# Swapping side chains on a minibinder for an Acinetobacter (2Fe-2S)-binding protein

The target was a (2Fe-2S)-binding protein from Acinetobacter, or possibly one domain of it.

Target sequence: MQSNIPFMALESHPAHLGFASLQTEIEQVLNIRIELCHQWNHRGSDLLHPDRCLKIVQQFAAQIQVKNLTCAGSMLIKYWAVPLLYPYFYSVLLNKPHMPWALDKVVLDLNASWAWDRVLKLNLDAEFEQNMQSPPSDPVAFFQIIFSDLNEVFEVLGRVAKVPKILLWENTALRILQFYDLMARRQISAECLARIKAQRASLQMLYADDFGLAKNPFKQLFDAWSNRQQCYQRQKCCFYFQLPEAAHDYCKNCPLQQRSKLREKHQCKHL

Starting minibinder: VEDQIRAIIRQYLDDVAALKAAVEEQNALDVAAGISEEERERRAARRQRNLELKIKYYGEQPLKKIERVLAANS

Every structure here was modelled and every binding outcome predicted from those models, not measured.

## Step 1: Positions 29, 46, 54 and 60

The swaps were L to M at position 29, R to Y at 46, K to Y at 54 and E to R at 60. Predicted binding was far looser than for the starting design, which remained the parent.

The variant had no reliable pose. In the parent, K54 on the binder's second helix lay against the target's I145 and formed a salt bridge with D149. Tyrosine cannot supply that charge, a plausible cost, since the other replaced residues only grazed the target.

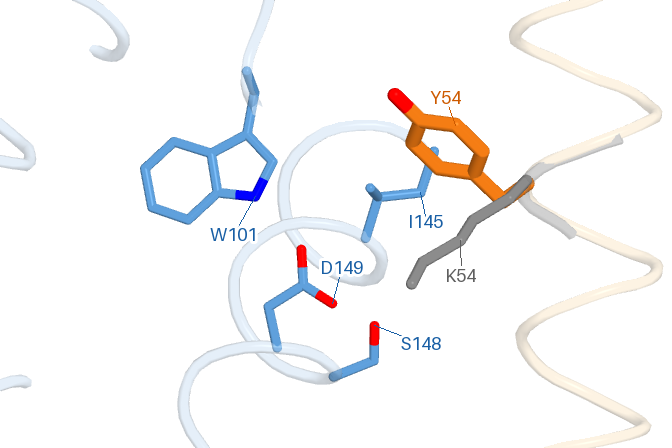
K to Y at position 54, laid onto the parent's pose, with the old side chain gray, the new one orange and the target's W101, I145, S148 and D149 blue. Throughout, dashed lines are the polar contacts of just the one model drawn; only those that persist from model to model count as bonds in the text.

## Step 2: Positions 43, 57, 60 and 68

Against the parent, R to E at position 43, Y to M at 57, E to F at 60 and R to G at 68 likely lost heavily on binding.

No dependable pose emerged. The binder's R43 had paired with the target's E155, where glutamate would face a like charge. Its Y57 had hydrogen-bonded to the target's H98 and nestled against P136, F142 and I145, and methionine has neither ring nor hydroxyl. Either swap could have hurt.

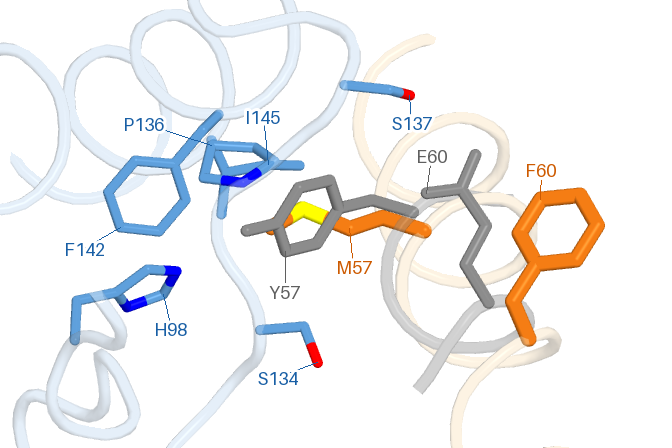
Y to M at position 57 and E to F at 60, with the target's H98, P136, F142 and I145.

## Step 3: Positions 26, 57, 60 and 61

The variant with Q to N at position 26, Y to G at 57, E to R at 60 and Q to Y at 61 was predicted to be a much weaker binder than the parent.

Its placement was uncertain. Glycine removed the binder's Y57 side chain entirely and tends to destabilize helices. Also gone was Q61, which had rested on the target's Q133 and hydrogen-bonded to the backbone of S134.

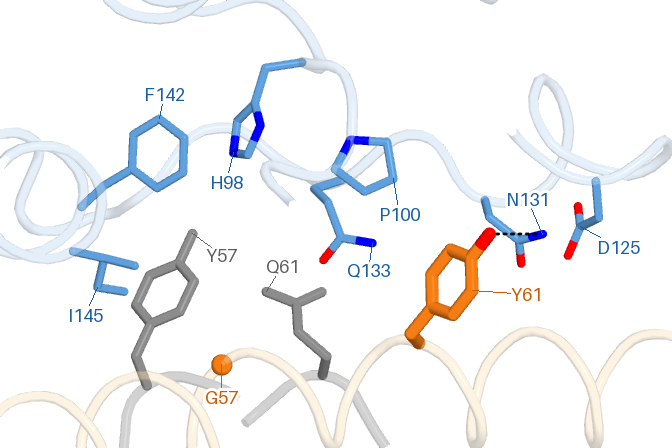
Y to G at position 57 and Q to Y at 61, with the target's H98, Q133, F142 and I145.

## Step 4: Positions 54, 64 and 65

With K to M at position 54 and K to L at both 64 and 65, the binder was expected to hold the target far less strongly.

The model could not place it with confidence. Methionine resembles lysine's greasy stem but cannot pair with the target's D149. The binder also gave up K64, which had leaned on the target's S134, so position 54 was only a suspect.

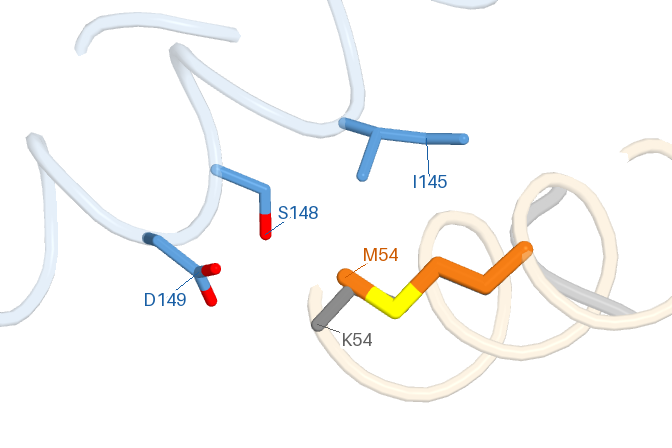
K to M at position 54, with the target's I145, S148 and D149.

## Step 5: Positions 25, 46, 54 and 58

Next came E to N at position 25, R to H at 46, K to L at 54 and Y to W at 58. Binding was likely far looser than the parent's.

Again no pose was trustworthy, and again an uncharged residue had replaced the lysine facing the target's D149. Tryptophan also added bulk where the binder's Y58 had brushed the target's W101, Q133 and I145.

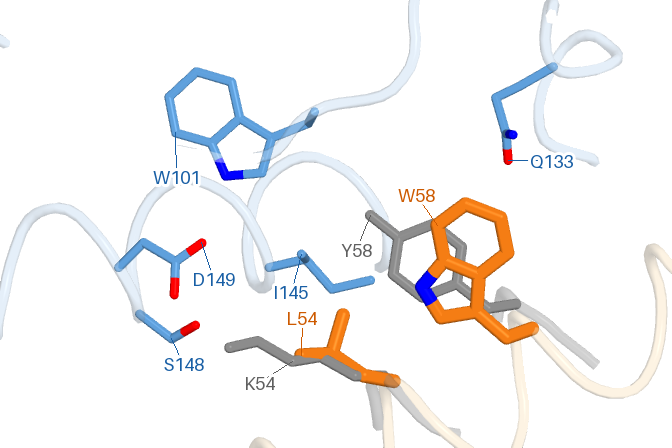
Y to W at position 58 and K to L at 54, laid onto the parent's pose, with the target's W101, Q133, I145 and D149.

## Step 6: Positions 57, 58 and 61

Against the parent, Y to S at position 57, Y to H at 58 and Q to L at 61 likely lost on binding.

The binder shifted. Its S57 only grazed the target's I145, apparently too short to fill tyrosine's place, and H58 made no lasting contact. L61 settled on the target's N131, giving up the hydrogen bond to S134. The binder's L53 and K64 also slipped off the target's A141 and S134, respectively.

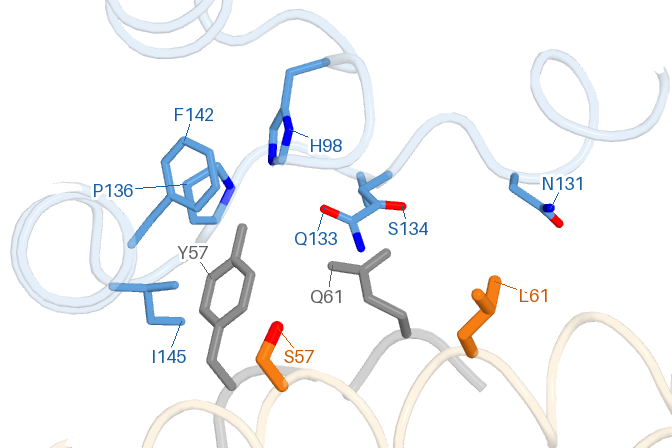
Y to S at position 57 and Q to L at 61, with the target's H98, N131, S134, F142 and I145.

## Step 7: Positions 3, 26 and 68

The variant with D to E at position 3, Q to R at 26 and R to A at 68 was predicted to be a stronger binder, and became the parent.

On the binder's first helix, Q26 had hardly reached the target's L48 and E152. The longer, positive arginine hydrogen-bonded to the backbone of L48 and formed a salt bridge with E152. The pose shifted, pairing the binder's R46 with the target's D209 and bringing Y58 onto the target's I145. Neither E3 nor A68 made steady contact, so R26 was the likeliest contributor, though it was not tested alone.

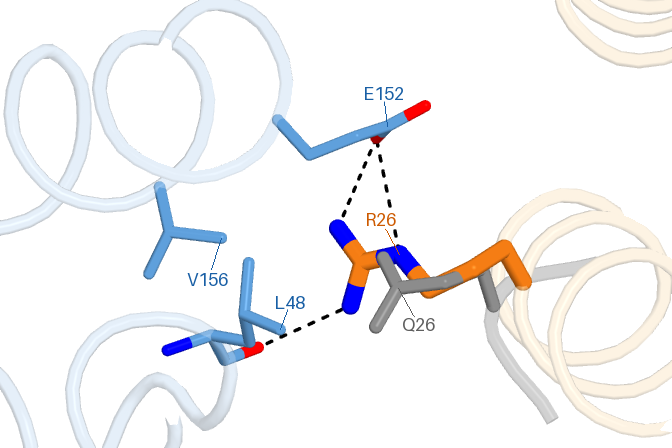
Q to R at position 26, with the target's L48, E152 and V156.

## Step 8: Positions 26, 53 and 58

Given R to H at position 26, L to F at 53 and Y to F at 58, the binder was expected to bind much less strongly.

The binder's H26 still touched the target's L48 and E152, but without arginine's hydrogen bond or salt bridge. Its L53 had fitted against the target's A141, Q144 and I145, whereas the larger phenylalanine kept only Q144. The binder's F58 lost hold of the target's I145, and R46 parted from the target's D209.

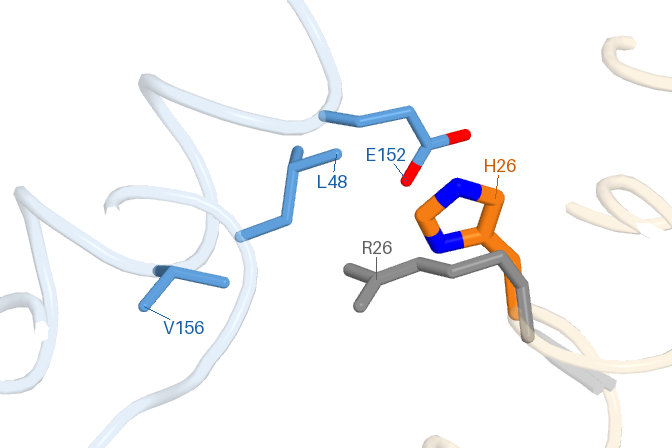
R to H at position 26, with the target's L48, E152 and V156.

## Step 9: Positions 26, 42 and 57

The swaps were R to W at position 26, R to K at 42 and Y to W at 57. Predicted binding was far looser than the parent's.

The binder's W26 offered only packing against the target's L48 and E152. Its W57 covered the target's H98, Q133, F142 and I145, but lost P136 and the hydrogen bond to H98, while Y58 came off I145. K42 gained a salt bridge with the target's D209, yet that and the bigger rings apparently could not replace the lost polar contacts.

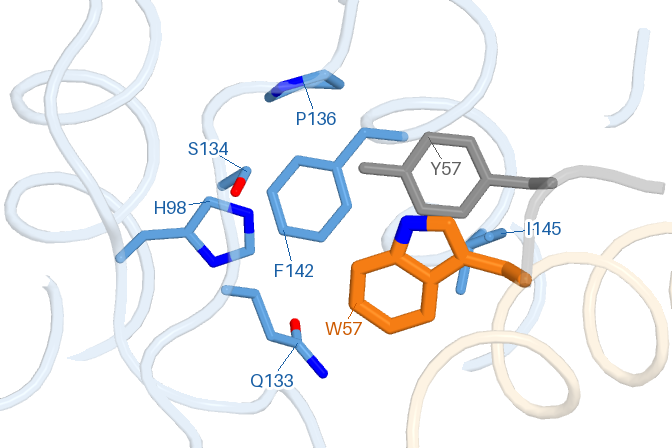
Y to W at position 57, with the target's H98, Q133, P136, F142 and I145.

## Step 10: Positions 26, 43, 47 and 58

Against the parent, R to L at position 26, R to H at 43, R to Q at 47 and Y to H at 58 likely lost by a wide margin on binding.

The replaced arginines had all paired with the target's E152 or E155. Now the binder's L26 merely lay on the target's L48, H43 and Q47 offered E152 only hydrogen bonds, and H58 left I145. In the shifted pose, the binder's R46 turned to E152, and both it and R49 let go of the target's D209. This acidic surface seemed to favor full positive charges.

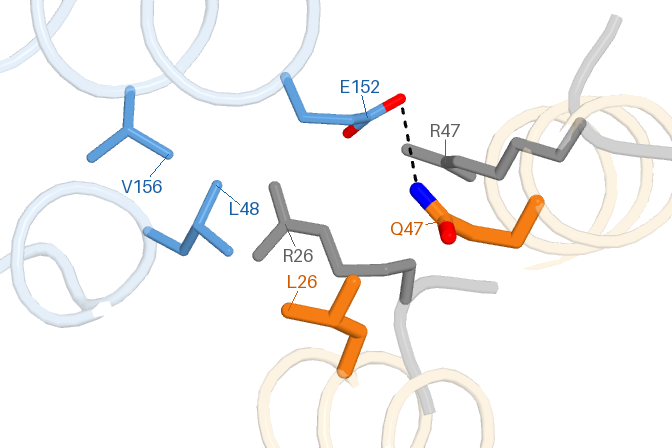
R to L at position 26 and R to Q at 47, with the target's L48, E152 and V156.

## Step 11: Positions 41, 52 and 64

The variant with E to R at position 41, E to K at 52 and K to Y at 64 was predicted to bind about as well as the parent, which stayed in place.

Binder positions 41 and 52 had no steady target contact with either charge. Y64 kept lysine's contact with the target's S134 and added A15, to no clear benefit.

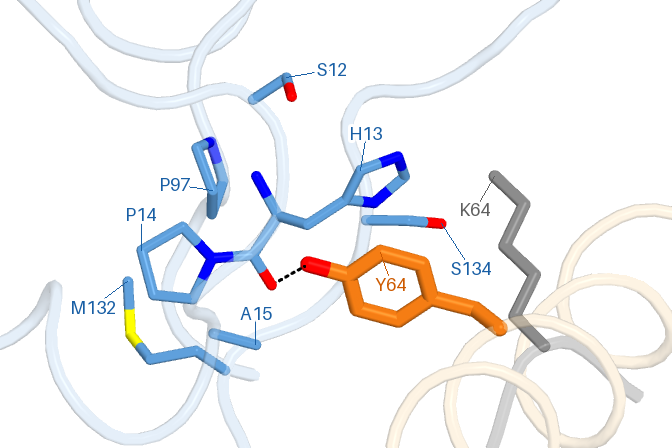
K to Y at position 64, with the target's A15 and S134.

## Step 12: Positions 54, 60, 61 and 65

With K to E at position 54, E to A at 60, Q to L at 61 and K to H at 65, the binder was expected to bind far less strongly.

No convincing pose was found. Glutamate at binder position 54 would probably repel the target's D149, and leucine at 61 cannot make glutamine's hydrogen bond to the target's S134.

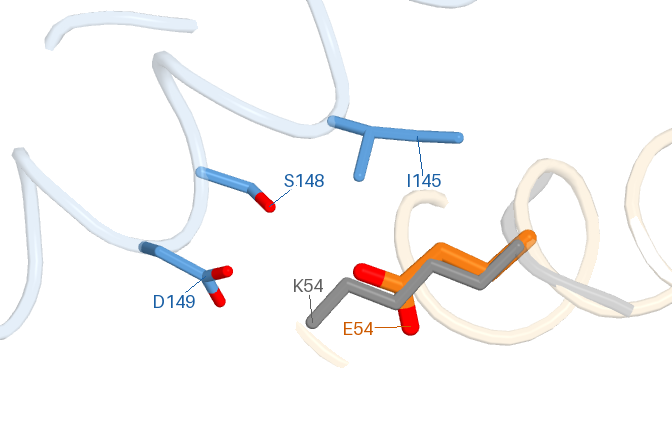
K to E at position 54, laid onto the parent's pose, with the target's I145, S148 and D149.

## Step 13: Positions 47, 58 and 60

The swaps were R to H at position 47, Y to V at 58 and E to L at 60. Binding was likely far looser than the parent's.

The binder's H47 reduced a salt bridge with the target's E152 to a hydrogen bond, and R46 left the target's D209 for E152. Neither V58 nor L60 kept steady contact, and the binder's L53 and Y57 lost the target's A141 and P136, respectively. Both charge pairing and packing seemed to suffer.

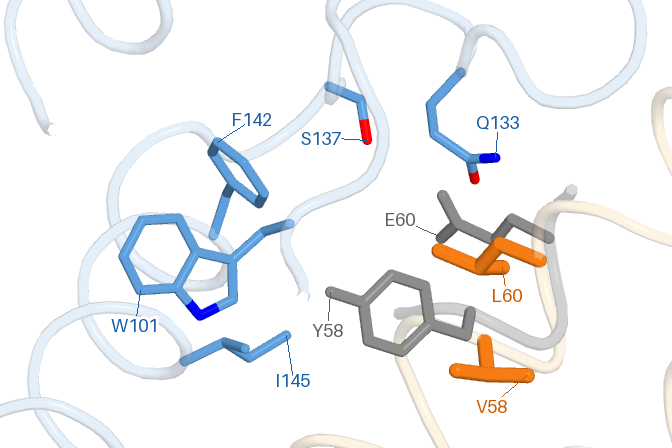
Y to V at position 58 and E to L at 60, with the target's W101, S137 and I145.

## Step 14: Positions 17, 33, 37 and 49

Against the parent, A to V at position 17, A to L at 33, E to P at 37 and R to K at 49 likely won on binding, and all were carried forward.

The binder's L33 reached the target's P50 and R159, which alanine had not, and L29 also settled onto P50. This added packing may have helped. The binder's K49 kept arginine's salt bridge with the target's D210 but not D209, while V17 and P37 made no steady contact. The gain came despite the binder's E39 nearing the like-charged target E155, and R43 no longer packing there.

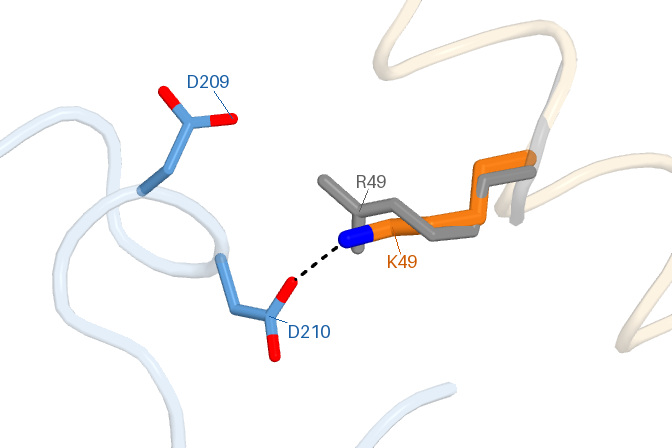
R to K at position 49, with the target's D209 and D210.

## Step 15: Positions 45 and 62

The variant with A to S at position 45 and P to A at 62 was predicted to be a stronger binder, and became the parent.

Neither position steadily touched the target before or after, so contacts did not explain the gain. Proline disrupts helical hydrogen bonding, and removing it may have steadied the binder's second helix.

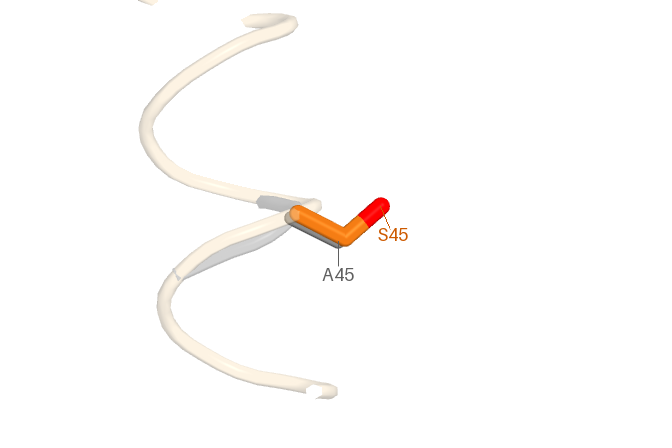
A to S at position 45, with no target residue close enough to draw.

## Step 16: Positions 43, 46 and 54

With R to H at position 43, R to T at 46 and K to R at 54, the binder was expected to bind less strongly, and the parent was kept.

The binder's R54 preserved lysine's contacts with the target's I145 and D149, adding hydrogen bonds to S148 and the backbone of I145. But H43 lost the salt bridge with the target's E155, T46 lost the one with D209, and Y57 came off the target's P136. Those losses may have outweighed anything R54 offered.

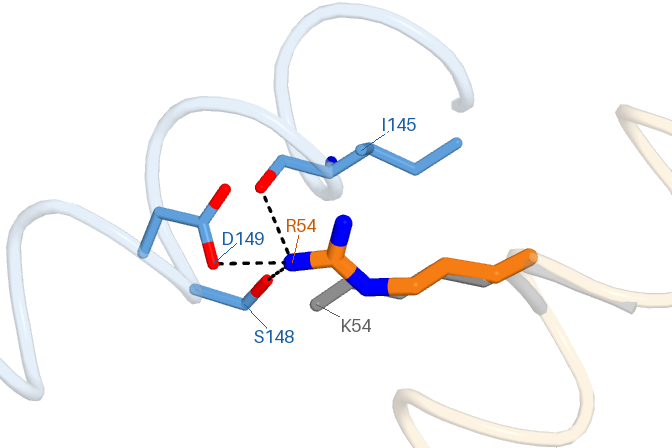
K to R at position 54, with the target's I145, S148 and D149.

## What this target wants from a binder

The best design came from step 15 and combined the swaps of steps 7, 14 and 15. It had a confidently modelled interface and was predicted to bind far better than the start.

Final minibinder: VEEQIRAIIRQYLDDVVALKAAVEERNALDVALGISPEERERRASRRQKNLELKIKYYGEQALKKIEAVLAANS

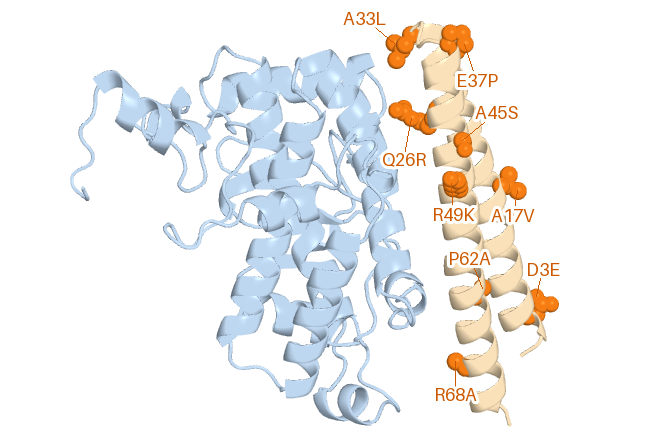
The whole final complex, with the target pale blue, the binder pale orange and side chains that differ from the start as orange spheres.

The predictions favor long, positive side chains facing the target's acidic residues: binder R26 and R47 for E152, R43 for E155, R46 for D209 and K54 for D149. Arginine at 26 also reached the target's L48 backbone.

They also favor well-fitted packing around the target's I145. The binder's L53 covered A141, Q144 and I145, while its Y57 set a ring against P136, F142 and I145 and hydrogen-bonded to H98. Nearby, the binder's N50 rested on the target's S148, and Q61 and K64 hydrogen-bonded to the target's backbone at S134 and P135, though a variant with tyrosine at 64 did about as well. On the first helix, nonpolar L29 lay on the target's P50. L33 and K49 were not among the final model's main contacts, leaving their roles less certain.

The predictions argue against neutralizing or reversing the paired charges, replacing Y57 with something smaller or larger, enlarging L53, or replacing Y58 or Q61. They may also favor keeping proline out of the body of the second helix. Because swaps always came in groups, all of these preferences are inferences.